A site lined with arginine and lysine poses a particular chemical problem: a binder must displace water from flexible, charged side chains while also fitting the few nonpolar ones between them. The target here, a bacterial DUF4258 domain-containing protein, presents such a site to an 80-residue minibinder. All structures are computer-generated, and every effect on binding is predicted from them rather than measured.

Target sequence: MDIVFSRHAKLKIVQRKIPMRAVIAVVKSPEFRTDGYNLREELYKKFRNIYLKVVIKRKRNKIIVVTAHLVAKVKNN

Starting binder: SEAERLGRQLLSEDAADREAAYNGLVDILSAVAKRLGIPDRTVDQQGDFLLDVMEAGPEGVSEASRRRLRRLTAFLAANQ

A model of the two together, with the target as the first chain:
């Protein structure tokens, strides 16, 4: 299963100073998962005292990272 | 304008053309957002929308989404 980054995700990860390795860790080993709009999944992993939220779209042979950002808590939905 | 041209290309039947248009529009959106101080949440929403249009292709994009795309590209064109 290949992990690919959308152009938007690449720009946001750099802008938000999120290490690429952390985004990959969330995708490979999420602690929490919720369903998002339009076949998106919201994946979460805690790093120290904050969560990294990664939004993905799952395809047959790949996972597309749509965006990523830090959040204080995991949403209920 | 470049944003409006790319908006039309985003609706091409050719997937490679759509991907190129998506990449260009994301770059313009990022630049305009920095210059105007557009909130991060809004930029994420527009980037997500552009990705959906790119992947849906012309037959999968509703008239409402086409109107939204035209509004977005006109906004970007006015602020490039």
């Amino acid at each position: 299963m290949d992990i690919v980054f959308s152009r938007h995700a690449k720009l946001k990860i750099v802008q938000r100073k999120i290490p690429m390795r952390a985004v990959i860790a969330v995708v490979k080993s999420p602690e929490f998962r919720t369903d998002g709009y339009n076949l998106r999944e919201e994946l979460y992993k805690k790093f120290r005292n904050i969560y990294l939220k990664v939004v993905i779209k799952r395809k047959r042979n790949k996972i597309i990272v749509v965006t990523a950002h830090l959040v204080a808590k995991v949403k209920n939905n | 304008s470049e944003a409006e041209r790319l908006g039309r290309q985003l609706l091409s039947e050719d997937a490679a053309d759509r991907e190129a248009a998506y990449n260009g529009l994301v770059d313009i959106l990022s630049a305009v957002a920095k210059r105007l101080g557009i909130p991060d949440r809004t930029v994420d929403q527009q980037g997500d929308f552009l990705l959906d249009v790119m992947e849906a292709g012309p037959e999968g994009v509703s008239e409402a989404s086409r109107r939204r795309l035209r509004r977005l590209t006109a906004f970007l064109a006015a602020n490039q």

Two binder helices form the initial interface. On helix 2, Tyr22, Asn23, Val26 and Asp27 surround target Arg7. On helix 3, Asp40, Asp44, Asp48, Asp52 and Glu55 pair with target arginines and lysines, while Val43 and Leu51 rest against target Lys12 and Val66. Each mutant is compared with its parent sequence, the best design up to that point.

## Mutant 1: S30H, V43S, G47A

The modeled complex suggests that S30H, V43S and G47A together tighten binding greatly. On helix 2, Ser30 only grazes target Leu11, whereas histidine lies against both Leu11 and Gln15. On helix 3, Ala47 places a methyl group against target His8, and Ser43 gives up valine's packing with target Lys12. Binder Leu51 also leaves target Val66. Fuller surface coverage and alanine's helical preference may explain the gain, although no change is isolated. All three are carried forward.

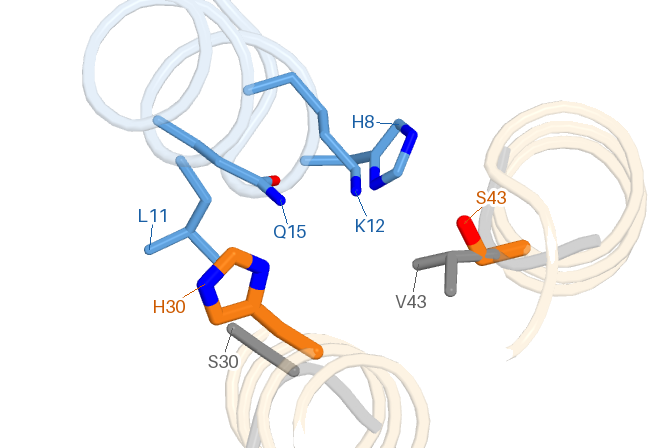
S30H and V43S near target His8, Leu11, Lys12 and Gln15, with old side chains gray, new ones orange and target residues blue. Here and below, any dashes link polar atoms that lie close in one sampled model; the text counts only contacts that most of the models share.

## Mutant 2: Y22S, N23R, D44E

The predicted effect of Y22S, N23R and D44E on binding is strongly detrimental. In the parent sequence, Tyr22 and Asn23 flank target Arg7, and Asp44 links target His8 and Arg16. The mutant cannot be placed reliably, so repulsion between binder Arg23 and target Arg7 is only a conjecture.

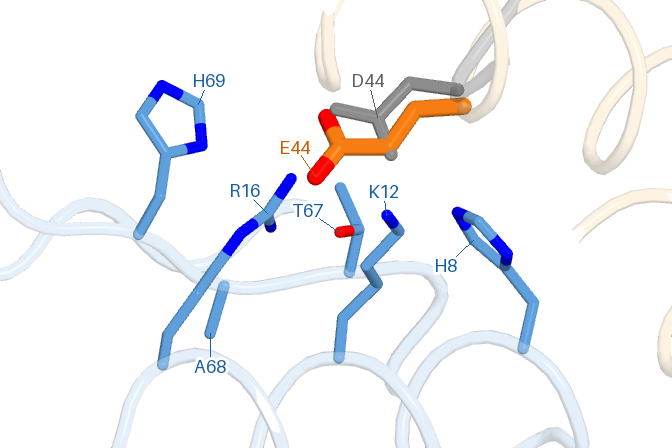
D44E, superimposed on the parent's pose, among target His8, Lys12, Arg16 and Thr67.

## Mutant 3: N23T, V26A, H30E

Relative to the parent sequence, N23T, V26A and H30E are likely very detrimental to binding. Binder Thr23 and Ala26 still meet target Arg7, but alanine no longer reaches target His8. Binder Glu30 trades contact with target Gln15 for a salt bridge to Lys12, while binder Asp48 loses part of its hold on target Arg40. The added ion pair apparently cannot offset these losses.

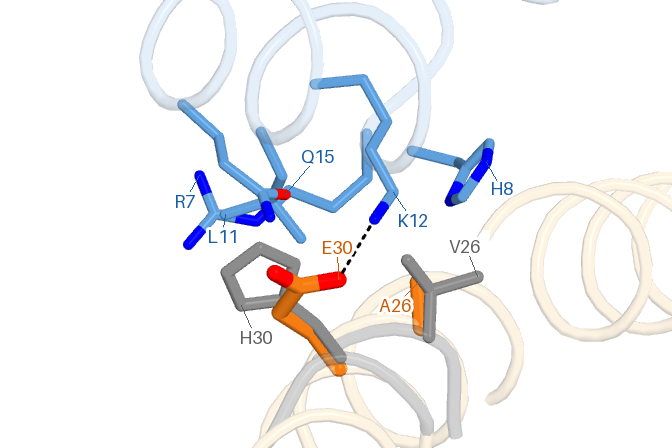
H30E and V26A beside target Arg7, His8, Leu11, Lys12 and Gln15.

## Mutant 4: N23Y, H30Q, D48E

As far as predicted binding goes, N23Y, H30Q and D48E are highly unfavorable. They alter both helices at once, replacing side chains that contact target Arg7, Leu11, Gln15, Tyr37 and Arg40. Glutamate preserves the charge at binder position 48 with a longer reach, but without a dependable model of the complex the loss cannot be assigned.

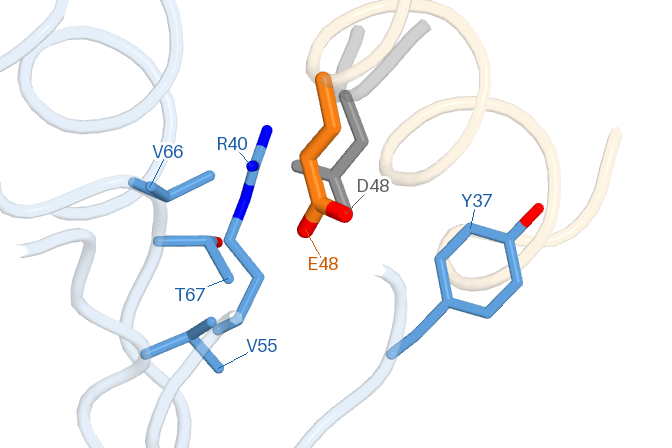
D48E near target Tyr37, Arg40 and Val66.

## Mutant 5: D52R

For D52R, the prediction is that binding deteriorates sharply. Asp52, on helix 3, hydrogen-bonds to target Asn38 and forms salt bridges with Arg40 and Lys57. Arginine merely leans on Asn38 and brings a positive charge close to target Arg40; binder Glu55 also loses its bridge to target Lys59. Attraction has probably become repulsion.

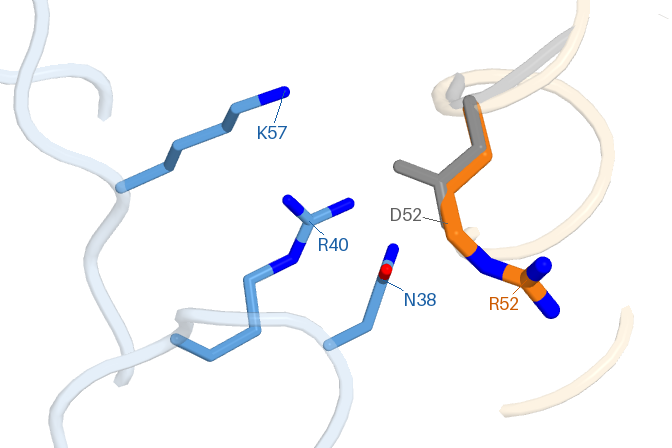
D52R facing target Asn38, Arg40 and Lys57.

## Mutant 6: Y22E

The model suggests that Y22E loosens binding considerably. Binder Tyr22 lies against target Arg7, but glutamate finds no lasting partner despite its complementary charge. Along the same helix, Asn23 and His30 lose contact with target Arg7 and Gln15, respectively. The aromatic ring may therefore help seat helix 2.

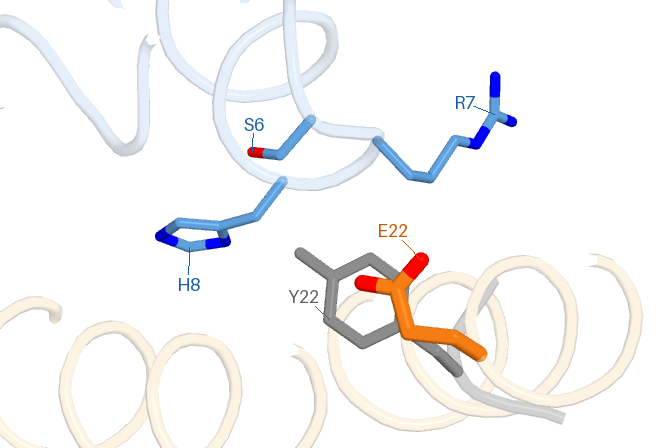
Y22E beside target Ser6, Arg7 and His8.

## Mutant 7: D44N

The computed effect of D44N on binding is severely detrimental. Asparagine at this helix 3 position keeps the hydrogen bond to target His8 but loses the salt bridge to target Arg16. Since the two side chains are nearly the same shape and no other contact shifts, the negative charge appears to be what matters.

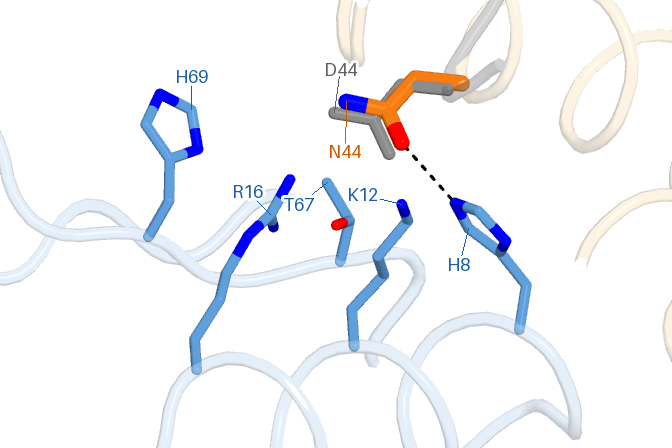
D44N among target His8, Lys12, Arg16 and Thr67.

## Mutant 8: H30Y, Q45Y, D52E

H30Y, Q45Y and D52E are likely to impair binding substantially. They enlarge the ring facing target Leu11 and Gln15, add another where glutamine just brushes target Tyr37, and lengthen the acid between target Arg40 and Lys57. Crowding is plausible, but the mutant's placement is too uncertain to show it.

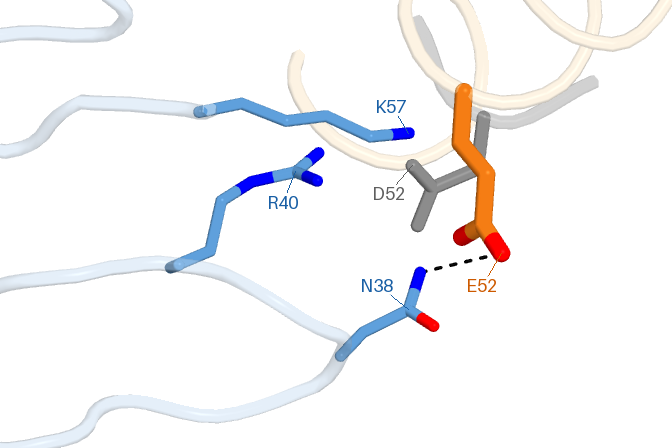
D52E near target Asn38, Arg40 and Lys57.

## Mutant 9: D48M

In terms of modeled binding, D48M is beneficial. Asp48, midway along helix 3, makes a salt bridge to target Arg40 and a hydrogen bond to target Tyr37. Methionine forfeits both and instead lies against target Arg40 and Val66. Binder Leu51 regains target Val66, and binder Ser43 hydrogen-bonds to target Lys12. Nonpolar contact with the target's strands seems able to repay a lost ion pair here. D48M joins the parent sequence.

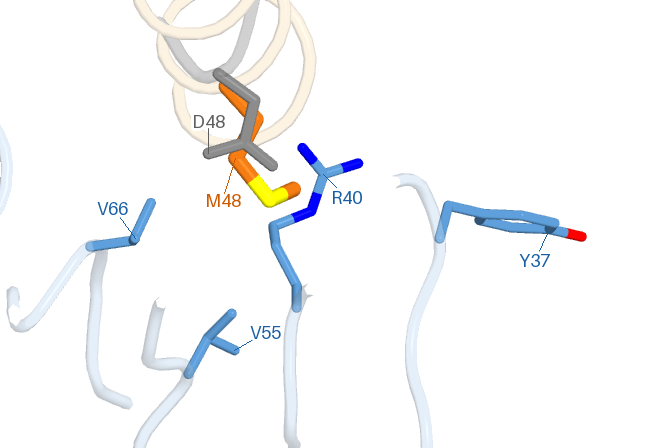
D48M beside target Tyr37, Arg40, Val55 and Val66.

## Mutant 10: Y22L, N23Q, D52K

With Y22L, N23Q and D52K, predicted binding deteriorates greatly. The first two alter helix 2 beside target Arg7, and the third puts a cation where aspartate pairs with target Arg40 and Lys57. No reliable arrangement emerges, although D52R suggests that the charge reversal could suffice to explain the loss.

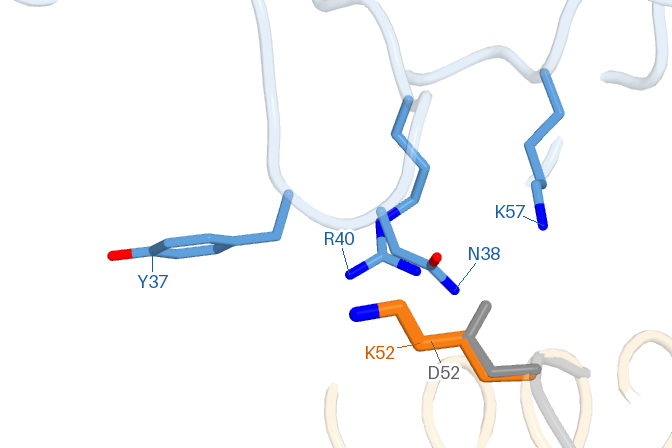
D52K, overlaid on the parent's pose, with target Tyr37, Asn38, Arg40 and Lys57.

## Mutant 11: R41Y, A47L, E55W

Modeling suggests that R41Y, A47L and E55W, all on helix 3, loosen binding markedly. Replacing binder Arg41 removes a like charge near target Lys53. However, leucine needs more room than alanine against target His8, and tryptophan cannot reproduce glutamate's salt bridges to target Lys57 and Lys59. The complex is too poorly defined to separate these effects.

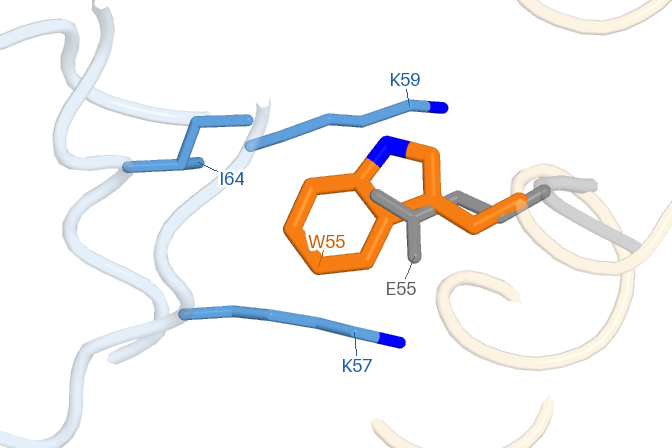
E55W near target Lys57, Lys59 and Ile64.

## Mutant 12: E55R

The expected effect of E55R on binding is strongly detrimental. Binder Glu55 pairs with target Lys57 and Lys59, whereas arginine confronts both with their own charge. Binder Asn23 also slips away from target Arg7. As at binder position 52, electrostatic repulsion is the likely cause.

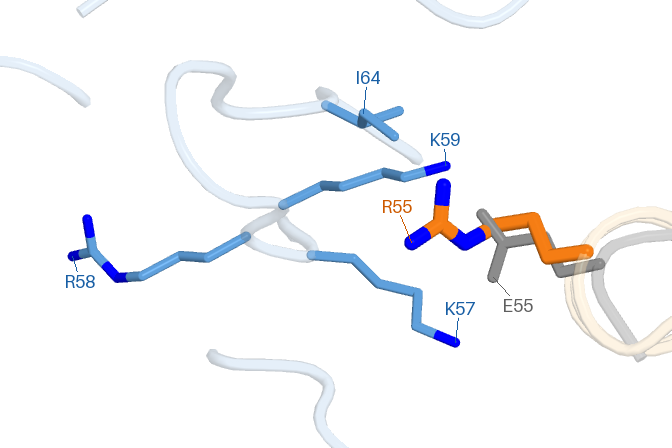
E55R alongside target Lys57, Arg58, Lys59 and Ile64.

## Mutant 13: Y22G, R41K, S43R

Compared with the parent sequence, Y22G, R41K and S43R are likely very damaging to binding. Neither Gly22 nor Lys41 of the binder holds a target contact, and Arg43 replaces a hydrogen bond to target Lys12 with a nearby like charge. That repulsion, or glycine's weakening of helix 2, may outweigh new hydrogen bonds to target His8 and Arg40.

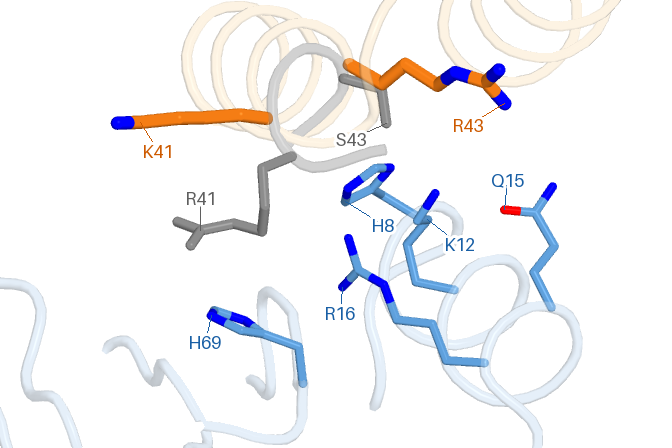
S43R and R41K with target His8, Lys12, Gln15, Arg16 and His69.

## Mutant 14: R41P, M48D, T73I

As far as computed binding goes, R41P, M48D and T73I are detrimental. Binder Asp48 recovers its salt bridge to target Arg40 but lacks methionine's contact with target Val66, reversing an earlier favorable exchange. Binder Pro41 and Ile73 make no persistent target contact, though proline could disturb helix 3.

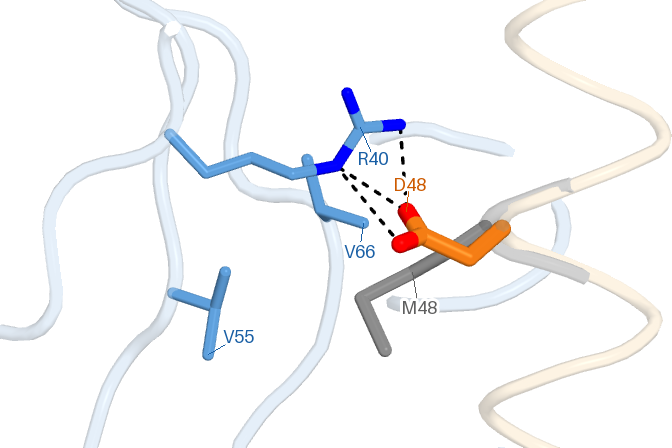
M48D beside target Arg40, Val55 and Val66.

## Mutant 15: R41F, M48S, D52Q

The prediction for R41F, M48S and D52Q is that binding deteriorates severely. Binder Phe41 finds no stable partner, and Ser48 exchanges methionine's packing for a hydrogen bond to target Arg40. Binder Gln52 still hydrogen-bonds to target Asn38 but loses the salt bridges to Arg40 and Lys57. As with D44N, a neutral amide seems a poor substitute for a carboxylate, although here it is not tested alone.

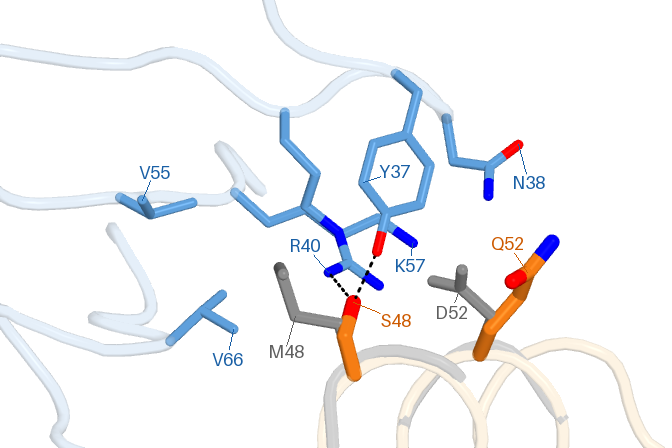
D52Q and M48S among target Asn38, Arg40, Lys57 and Val66.

## Mutant 16: K34P, M48D, L51F

The modeled complex suggests that K34P, M48D and L51F tighten binding. Where binder Leu51 meets target Val66, phenylalanine instead spans target Ser6, Lys57 and Ile64. Binder Asp48 again pairs with target Arg40, and position 34 on helix 2 has no lasting target contact before or after. The ring may supply enough nonpolar contact to make methionine dispensable, but the individual contributions are unresolved. All three changes enter the parent sequence.

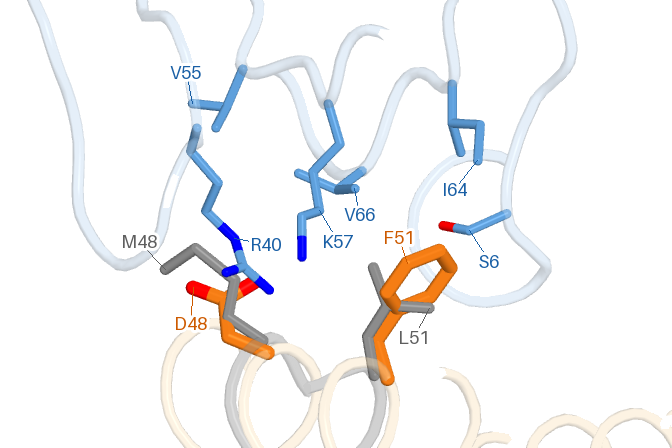
M48D and L51F with target Ser6, Arg40, Lys57, Ile64 and Val66.

## Mutant 17: Y22D, S43T, D44L

The predicted effect of Y22D, S43T and D44L on binding is highly detrimental. In the parent sequence, Tyr22 now rests on target Ser6, Ser43 skims target His8 and Lys12, and Asp44 engages target His8, Arg16 and Thr67 through polar interactions unavailable to leucine. The mutant has no trustworthy placement, but its outcome agrees with Y22E and D44N.

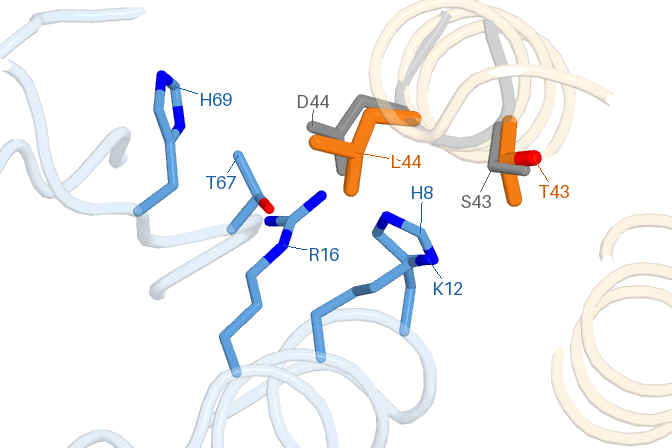
D44L and S43T, mapped onto the parent's pose, near target His8, Lys12, Arg16 and Thr67.

## Mutant 18: H30S, S65D, T73I

H30S, S65D and T73I are likely about neutral for binding. Binder Ser30 replaces histidine's packing against target Leu11 and Gln15 with a hydrogen bond to Gln15, while positions 65 and 73 on helix 4 remain outside the interface. Histidine thus appears replaceable in this background, which cautions against crediting it alone for the first mutant's gain. The parent sequence is retained.

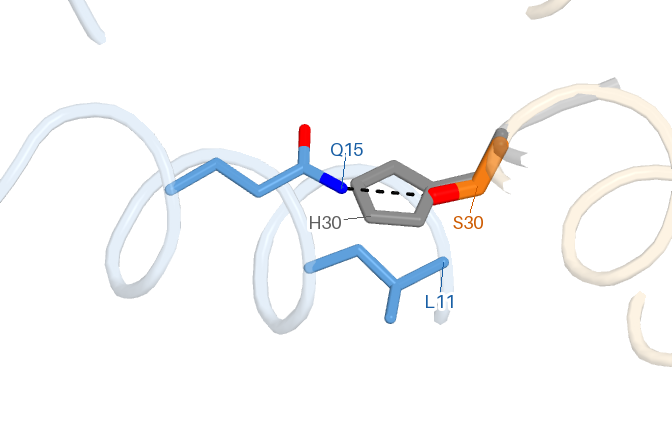
H30S beside target Leu11 and Gln15.

## The resulting interface

Mutant 16 is the best design overall and is predicted to bind far better than the starting binder. It carries S30H, K34P, V43S, G47A and L51F, with position 48 returned to aspartate.

Final binder: SEAERLGRQLLSEDAADREAAYNGLVDILHAVAPRLGIPDRTSDQQADFLFDVMEAGPEGVSEASRRRLRRLTAFLAANQ

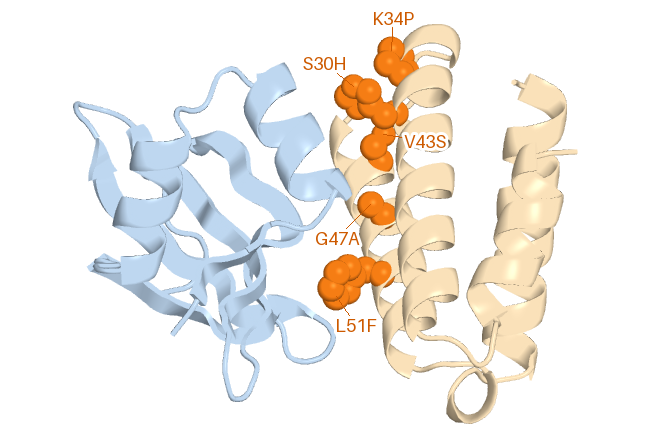
The final complex, with the target pale blue, the binder pale orange and side chains that differ from the start as orange spheres.

The predictions favor, above all, an acidic face on helix 3. Binder Asp44 pairs with target Arg16, Asp52 with target Arg40 and Lys57, and Glu55 with target Lys57 and Lys59, and a single change supports the importance of each. Binder Asp27 and Asp40 also form salt bridges, but are never varied.

Between these charges, the models favor close packing. Binder Tyr22 and Val26 cover target Ser6 to His8, a small Ala47 meets target His8, and an aromatic Phe51 reaches target Ile64, although only the tyrosine is tested alone. Binder position 48 accommodates methionine alongside Leu51 or aspartate alongside Phe51, and position 30 tolerates histidine or serine.

The predictions argue against neutralizing binder Asp44, placing cations at binder positions 52, 55 and possibly 43, or giving up the ring of Tyr22. Even on this basic surface, an added acid is not automatically useful: it appears to need a partner within reach, and to be a poor bargain when it costs too much packing.